Interviewer: The target is an ACT domain-containing protein from Sinosporangium.

Target sequence: MGLLAVTVVGADRPEVIPEVSGVLAGADLDIREATMTRLGGYAVMVLLVSGDASAEEVRRRVAPLPGVVATVVGLGERLGGQDQGLGYVLSVHGPGRPGVLAALSAVLADAGGRITAFNAGRSGRSHALVADVCLPGHVDVARLMCRLTATGAGFGSEIAFRPARLEVM

Starting binder sequence: MSESERLYERFKRAAKKYGATFDEKAFLKQYKKAAKGYKKGNLEPFAELTDLVKYTPEAKKYIGLIQKLILQAVVAAADEL

Predicted starting complex, target first:
């Protein structure tokens, strides 16, 4: 039994989800995890599925679906473990200059932190990004916050870094 | 009791529980500066505030937790300004 990642981008039509999920069901694939969102008038989905069907067989079954672009990637053994650490929310507001996310995420990674989810968008001339961050318990958060703020300022971006309450959300 | 005062007391209990110590008079003075700084986007006073807390060797694994509790209190205090 193998693990596959399926990505789908298509027009934001009500039929996209039943068509995609129907193909997966027809291939005897179990949807283990999935997420869907709408971006720019498109439906965007990522599904983690398991079963005996090969990535190539699944690609063949999704290829004829009208109006979608899909990829299927075989994965190794399921990665174990839950995020262990302390939750925070990083907010970034500014002009959205190229490289700001790469620079901020690199600062987090250097401290052993992880972005577990994020969303970004433009509103007029400004760009906003909100990320869920998980930090190890030994990290000096005050120094990390200063580094993030300095890094954001280099891109003309304002940083807010707040503790998450219970769970992210 | 205000939300910031409630969270400050929670920090104090956690510090005592986990072996983190500080001079409360000096800490409270810097705490007010940290809240004002946070409201303006200046994090240096918060960094200085966290430097006032000393940890036993056993408590060092809890630095992140203690600093999160301090930050929660500081954010609440900033919101109340």
């Amino acid at each position: 039994m193998g693990l596959l990642a399926v990505t789908v981008v298509g027009a934001d039509r009500p039929e996209v989800i039943p068509e995609v999920s129907g193909v997966l069901a027809g291939a005897d694939l179990d949807i283990r995890e999935a997420t869907m969102t709408r971006l720019g008038g498109y439906a965007v989905m990522v599904l983690l599925v398991s079963g005996d069907a090969s990535a190539e067989e699944v690609r063949r079954r999704v290829a004829p679906l009208p109006g979608v672009v899909a990829t299927v990637v075989g994965l190794g053994e399921r990665l174990g473990g839950q995020d262990q650490g302390l939750g925070y929310v990083l907010s970034v507001h500014g002009p959205g200059r190229p490289g700001v996310l790469a620079a901020l995420s690199a600062v987090l990674a250097d401290a052993g932190g992880r972005i577990t989810a994020f969303n970004a968008g433009r509103s007029g001339r400004s760009h906003a990004l909100v990320a869920d961050v998980c930090l190890p318990g030994h990290v000096d958060v005050a120094r990390l916050m200063c580094r993030l703020t300095a890094t954001g300022a280099g891109f003309g971006s304002e940083i807010a870094f707040r503790p998450a309450r219970l769970e992210v959300m | 009791m205000s939300e910031s005062e409630r969270l400050y007391e929670r920090f104090k209990r956690a510090a005592k529980k986990y072996g983190a110590t500080f001079d409360e008079k000096a800490f409270l003075k810097q705490y007010k500066k940290a809240a004002k700084g946070y409201k303006k986007g200046n994090l240096e006073p918060f960094a200085e505030l966290t430097d006032l807390v000393k940890y036993t060797p056993e408590a060092k694994k809890y630095i992140g937790l203690i600093q999160k509790l301090i930050l929660q209190a500081v954010v609440a205090a900033a919101d109340e300004l």

Designer: Every structure and binding outcome here is a prediction from a modeled interface, not a measurement.

Interviewer: How do you rate F46P for affinity: positive, negative or null?

Designer: Negative, by prediction. Neither version settles into a reliable pose, so contacts can't explain it. Binder position 46 lies in helix 3, which proline may distort. The starting sequence remains the working design.

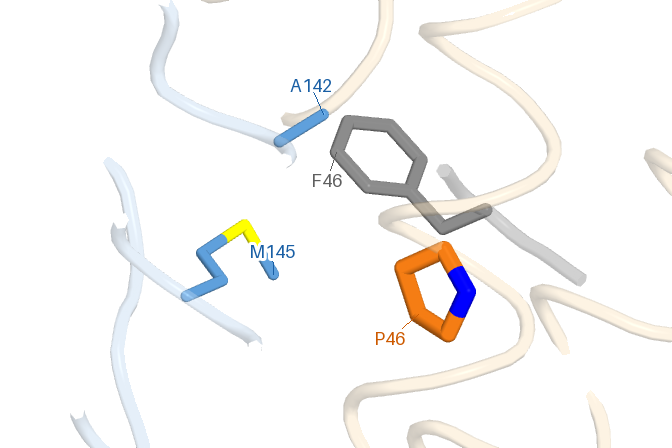
F46P near target A142 and M145, with the old side chain gray, the new one orange and target residues blue. Throughout, dashed lines are the polar contacts of just the one model drawn; some don't hold up in repeat predictions, and the text doesn't count them.

Interviewer: What does A47V do to binding?

Designer: Positive, and the predicted gain is large. The binder now has a well-defined pose, with V47 in helix 3 resting against the target's A142 and R143. Valine's extra nonpolar bulk probably fills space that alanine leaves open. This becomes the working design.

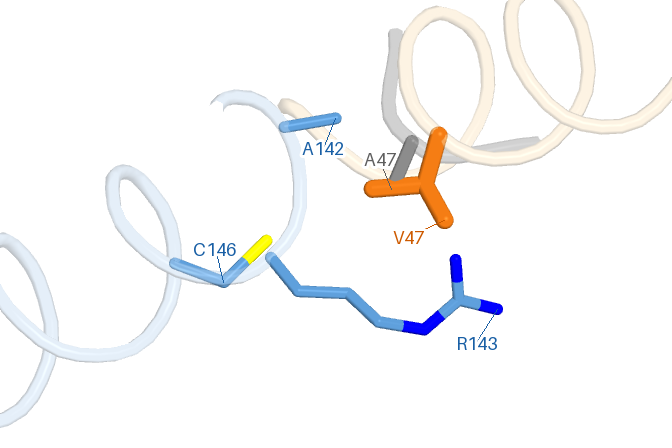
A47V beside target A142, R143 and C146.

Interviewer: Is it true that F46Y leaves binding unaffected?

Designer: No, predicted binding drops sharply. Both rings lie against the target's A142 and M145, though binder L65 loses its contact with target L86. The added hydroxyl may be unwelcome on this nonpolar patch. F46 stays.

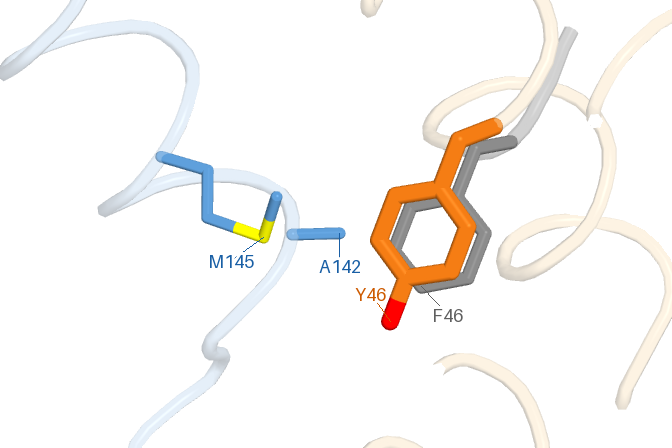
F46Y with target A142 and M145.

Interviewer: Does L65G push affinity up or down?

Designer: Neither, the model suggests. L65, in helix 4, leans on the target's L86, while glycine only grazes L86 and G137. That leucine contact seems dispensable, so its loss is unlikely to explain F46Y. The working design is unchanged.

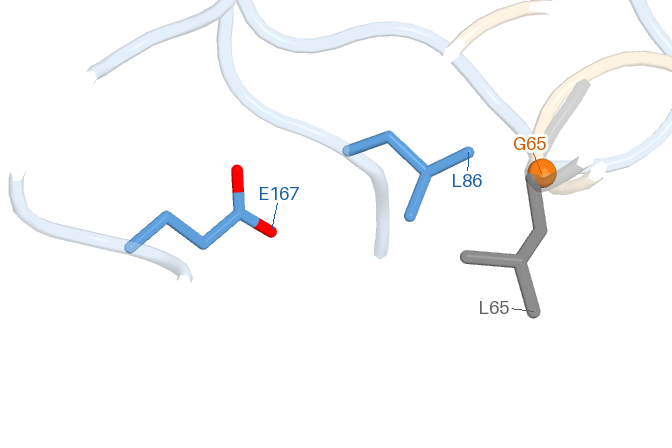
L65G near target L86 and E167.

Interviewer: Should I worry that L71F might wreck binding?

Designer: Yes, binding is predicted to worsen considerably. L71, in helix 4, sits against the target's M145 and P163, and phenylalanine additionally reaches Y88, F161 and R162. Elsewhere, binder I63 meets target D140, binder V47 trades target R143 for C146, and binder L43 loses C146. The larger ring may shift the whole fit, so extra contacts needn't help. L71 stays.

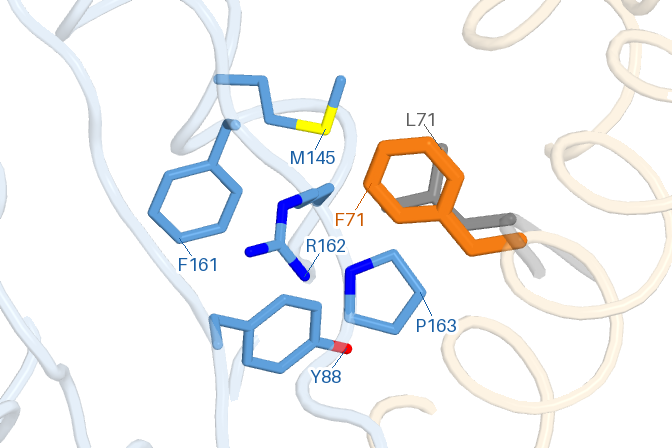
L71F among target Y88, M145, F161, R162 and P163.

Interviewer: What rating does K60E get for affinity?

Designer: Null, most likely. In this binder loop, lysine and glutamate both just brush the target's H138. Reversing the charge makes little predicted difference, and the working design keeps K60.

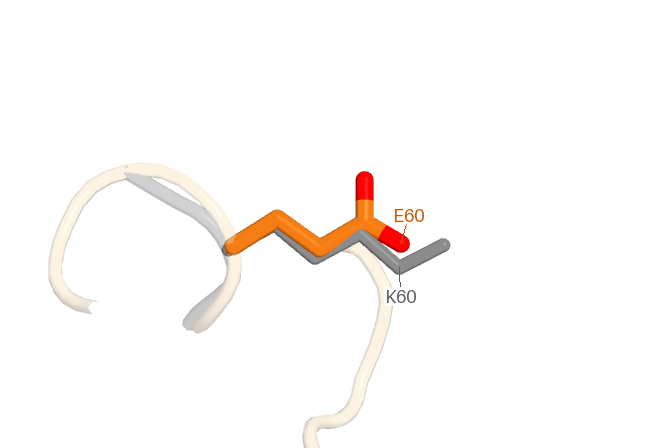
K60E, with no target residue near enough to draw.

Interviewer: What's the effect of D51Y+Q67N, in brief?

Designer: Strongly negative in the prediction, with no dependable pose left. In the working design, D51 in helix 3 forms a salt bridge with the target's R143, and Q67 in helix 4 hydrogen-bonds to the target backbone at V141 and A142. Tyrosine removes the charge and asparagine shortens the reach, but this design can't separate their effects. Neither is kept.

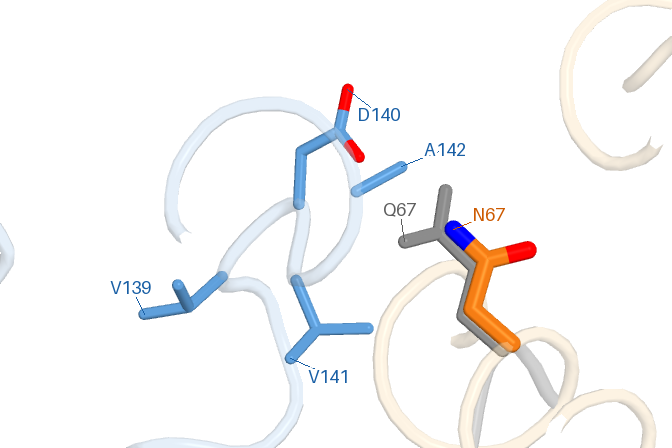
Q67N beside target V139, D140, V141 and A142.

Interviewer: Would binding be unaffected by K60L?

Designer: No, it is expected to fall steeply, and the pose becomes uncertain. Lysine hardly reaches the target's H138, so contacts don't account for this. Since glutamate is tolerated, the loop may simply prefer a polar residue. K60 stays.

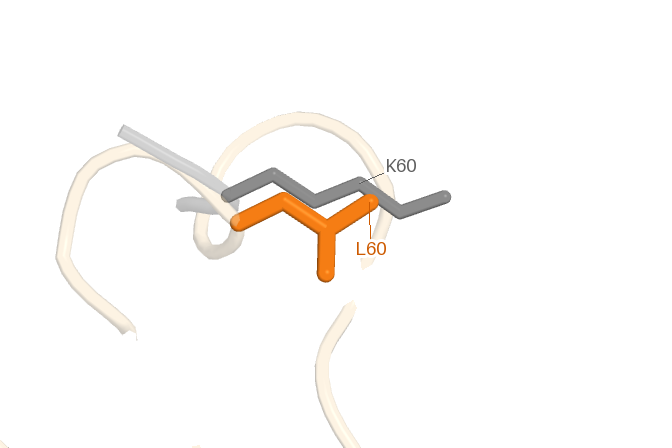
K60L, with no target residue in drawing range.

Interviewer: Which way does I63E+K68H move affinity?

Designer: Neither way, as modeled. Both sit in helix 4. I63 skims the target's G137 to D140 loop, whereas E63 puts a negative charge near D140. K68 hydrogen-bonds to the target's G87 backbone and lies against Y88 and P163. H68 contacts L86, Y88 and P163, and hydrogen-bonds to Y88 instead.

Elsewhere, binder L65 gains a backbone hydrogen bond with target G137, binder Q67 presses against target V141, and binder V47 loses target R143. Gains and losses may cancel, and the pair isn't adopted.

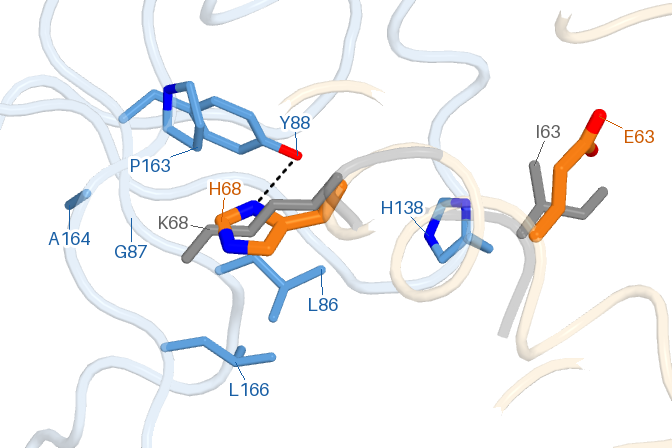
I63E+K68H with target L86, G87, Y88, H138, P163, A164 and L166.

Interviewer: I'm worried about Q67L+L71G. Should I be?

Designer: Yes, predicted binding is far weaker, with no convincing pose. Leucine's side chain can't make Q67's hydrogen bonds to the target's V141 and A142, and glycine has no side chain to cover M145 and P163 as L71 does. Either loss could be responsible. The working design stands.

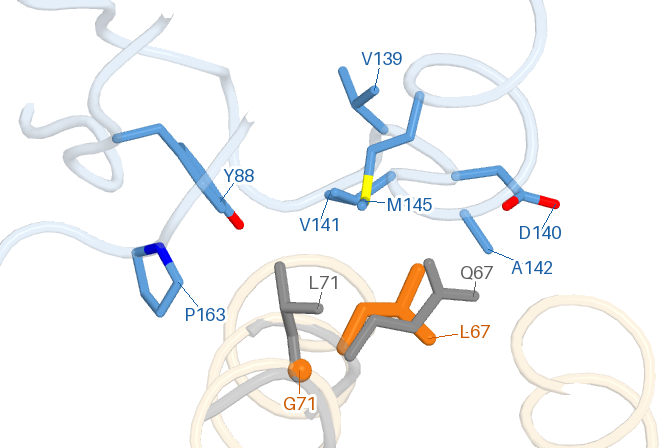
Q67L+L71G laid onto the earlier pose, with target Y88, V139 to A142, M145 and P163.

Interviewer: Is Q67V positive, negative or null for affinity?

Designer: Very negative, the prediction says, and again the pose is unresolved. Valine is short and nonpolar, with no amide to offer the target backbone at V141 and A142. Those hydrogen bonds look like an anchor, so Q67 stays.

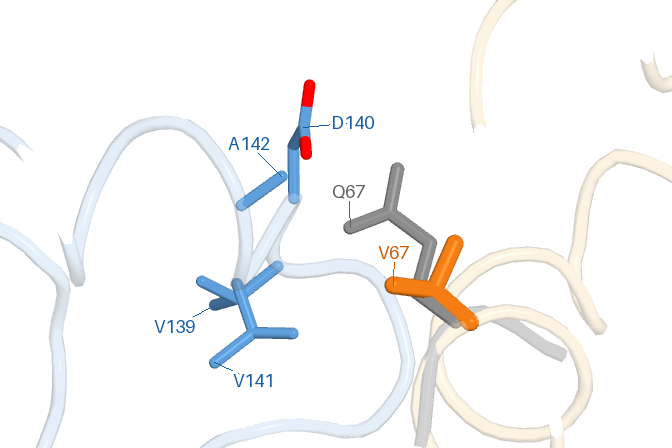
Q67V near target V139 through A142.

Interviewer: And Q67N alone?

Designer: Negative, by a wide predicted margin, with no trustworthy pose. Asparagine keeps the amide but is one carbon shorter, so it probably can't reach the same target backbone. This substitution is enough to account for the D51Y+Q67N result, leaving D51Y's own effect unknown. Glutamine stays.

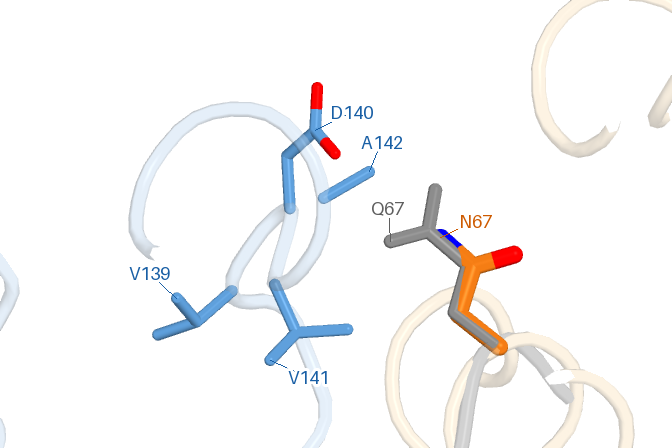
Q67N facing target V139 through A142.

Interviewer: Is it true that K68H alone makes no difference to binding?

Designer: No, predicted binding rises. Histidine gives up lysine's hydrogen bond to the target's G87 backbone, keeps the Y88 and P163 contacts, and adds packing on L86 and a hydrogen bond to Y88. A compact polar ring seems to suit this patch better than a flexible chain. It also suggests that I63E offsets the benefit when they are paired. K68H joins A47V in the working design.

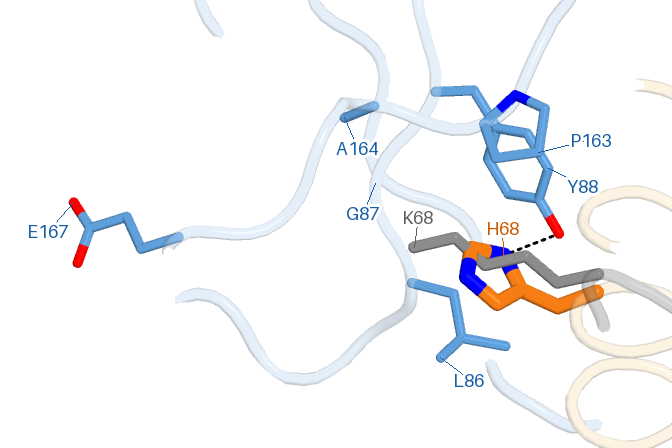
K68H with target L86, G87, Y88, P163, A164 and E167.

Interviewer: In your opinion, does L43R send affinity up or down?

Designer: Down, in the model. L43, in helix 3, nestles against the target's M145 and C146. Arginine retains M145 and hydrogen-bonds to the backbone of I159, but loses C146. That bond may not repay the cost of placing a charge against a nonpolar surface. L43R is set aside.

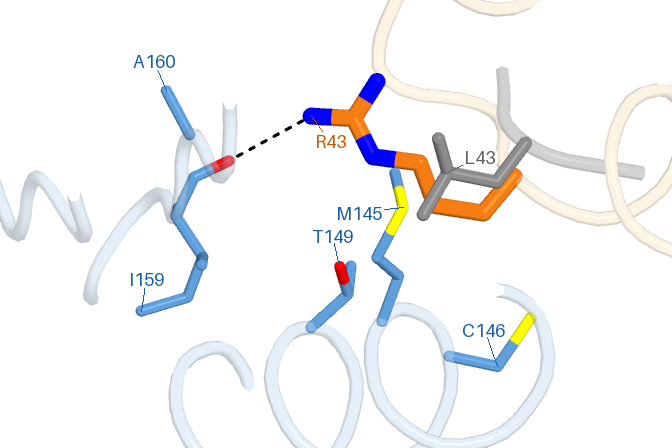
L43R near target M145, C146, T149, I159 and A160.

Interviewer: Is there reason to fear L43Y+I63P harms binding?

Designer: No, the pair is predicted to enhance it. Y43 also gives up the target's C146, but lays an uncharged ring on M145 and hydrogen-bonds to the backbone of I159 and F161. P63 rests on target H138, as I63 does in the working design, and sits at the start of helix 4, where proline is usually comfortable.

Binder Y38, E44 and Y62 also gain contacts with target M145, C146 and G137, respectively. Neither substitution appears alone, so the credit can't be divided. Both enter the working design.

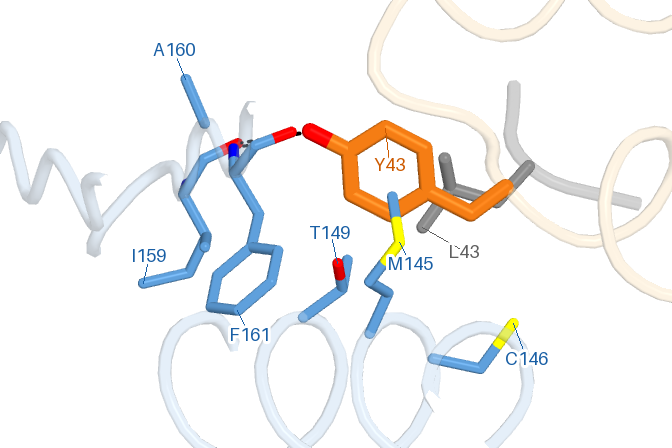
L43Y with target M145, C146, T149, I159, A160 and F161.

Interviewer: How would you rate Y31L for affinity?

Designer: Null, as far as the prediction shows. Neither residue at this helix 2 position keeps steady contact with the target. Binder G64 gains a backbone hydrogen bond with target V139, and binder L65 meets target G137, without evident benefit. Y31 stays.

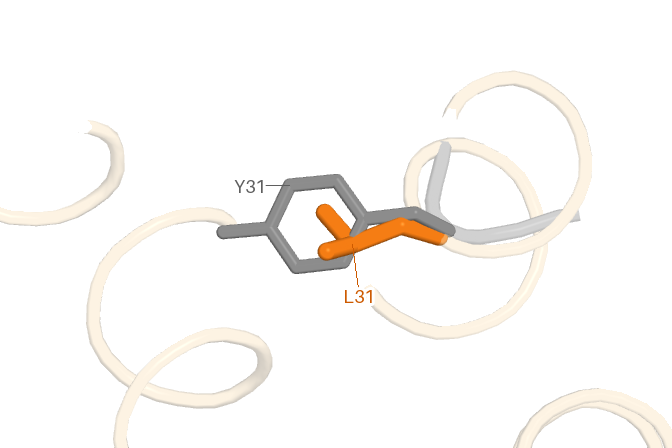
Y31L, with no target residue close enough to show.

Interviewer: Which design is best overall?

Designer: The one carrying L43Y+A47V+I63P+K68H. It has a confidently modeled interface and far better predicted binding than the start.

Final binder sequence: MSESERLYERFKRAAKKYGATFDEKAFLKQYKKAAKGYKKGNYEPFVELTDLVKYTPEAKKYPGLIQHLILQAVVAAADEL

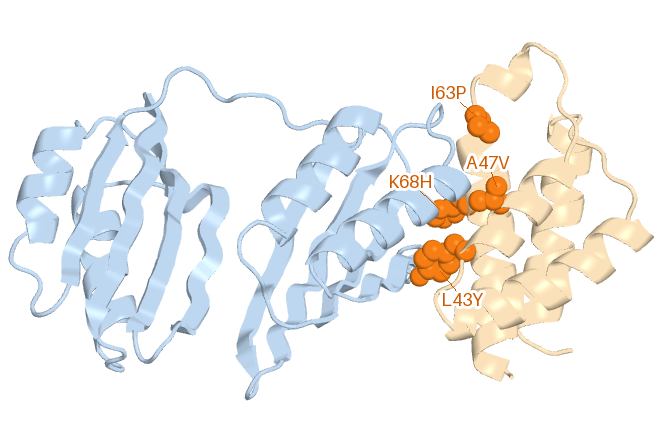
The final complex, with the target pale blue, the binder pale orange and side chains that differ from the start as orange spheres.

Interviewer: What does this target want from a binder?

Designer: The predictions favor closely fitted nonpolar side chains over the target's A142, M145 and P163, supplied by binder F46, V47 and L71. They also favor polar groups that reach the target's backbone: glutamine at binder position 67 for V141 and A142, and tyrosines at 38 and 43 for the strand containing I159 and F161. Histidine at binder position 68 suits target Y88. Binder D51 complements target R143, and binder P63 fits against target H138, though neither is tested alone.

They argue against shortening Q67 or making it nonpolar, and against binder substitutions to phenylalanine at 71, proline or tyrosine at 46, arginine at 43 and leucine at 60. A negative charge near the target's D140 is probably also best avoided.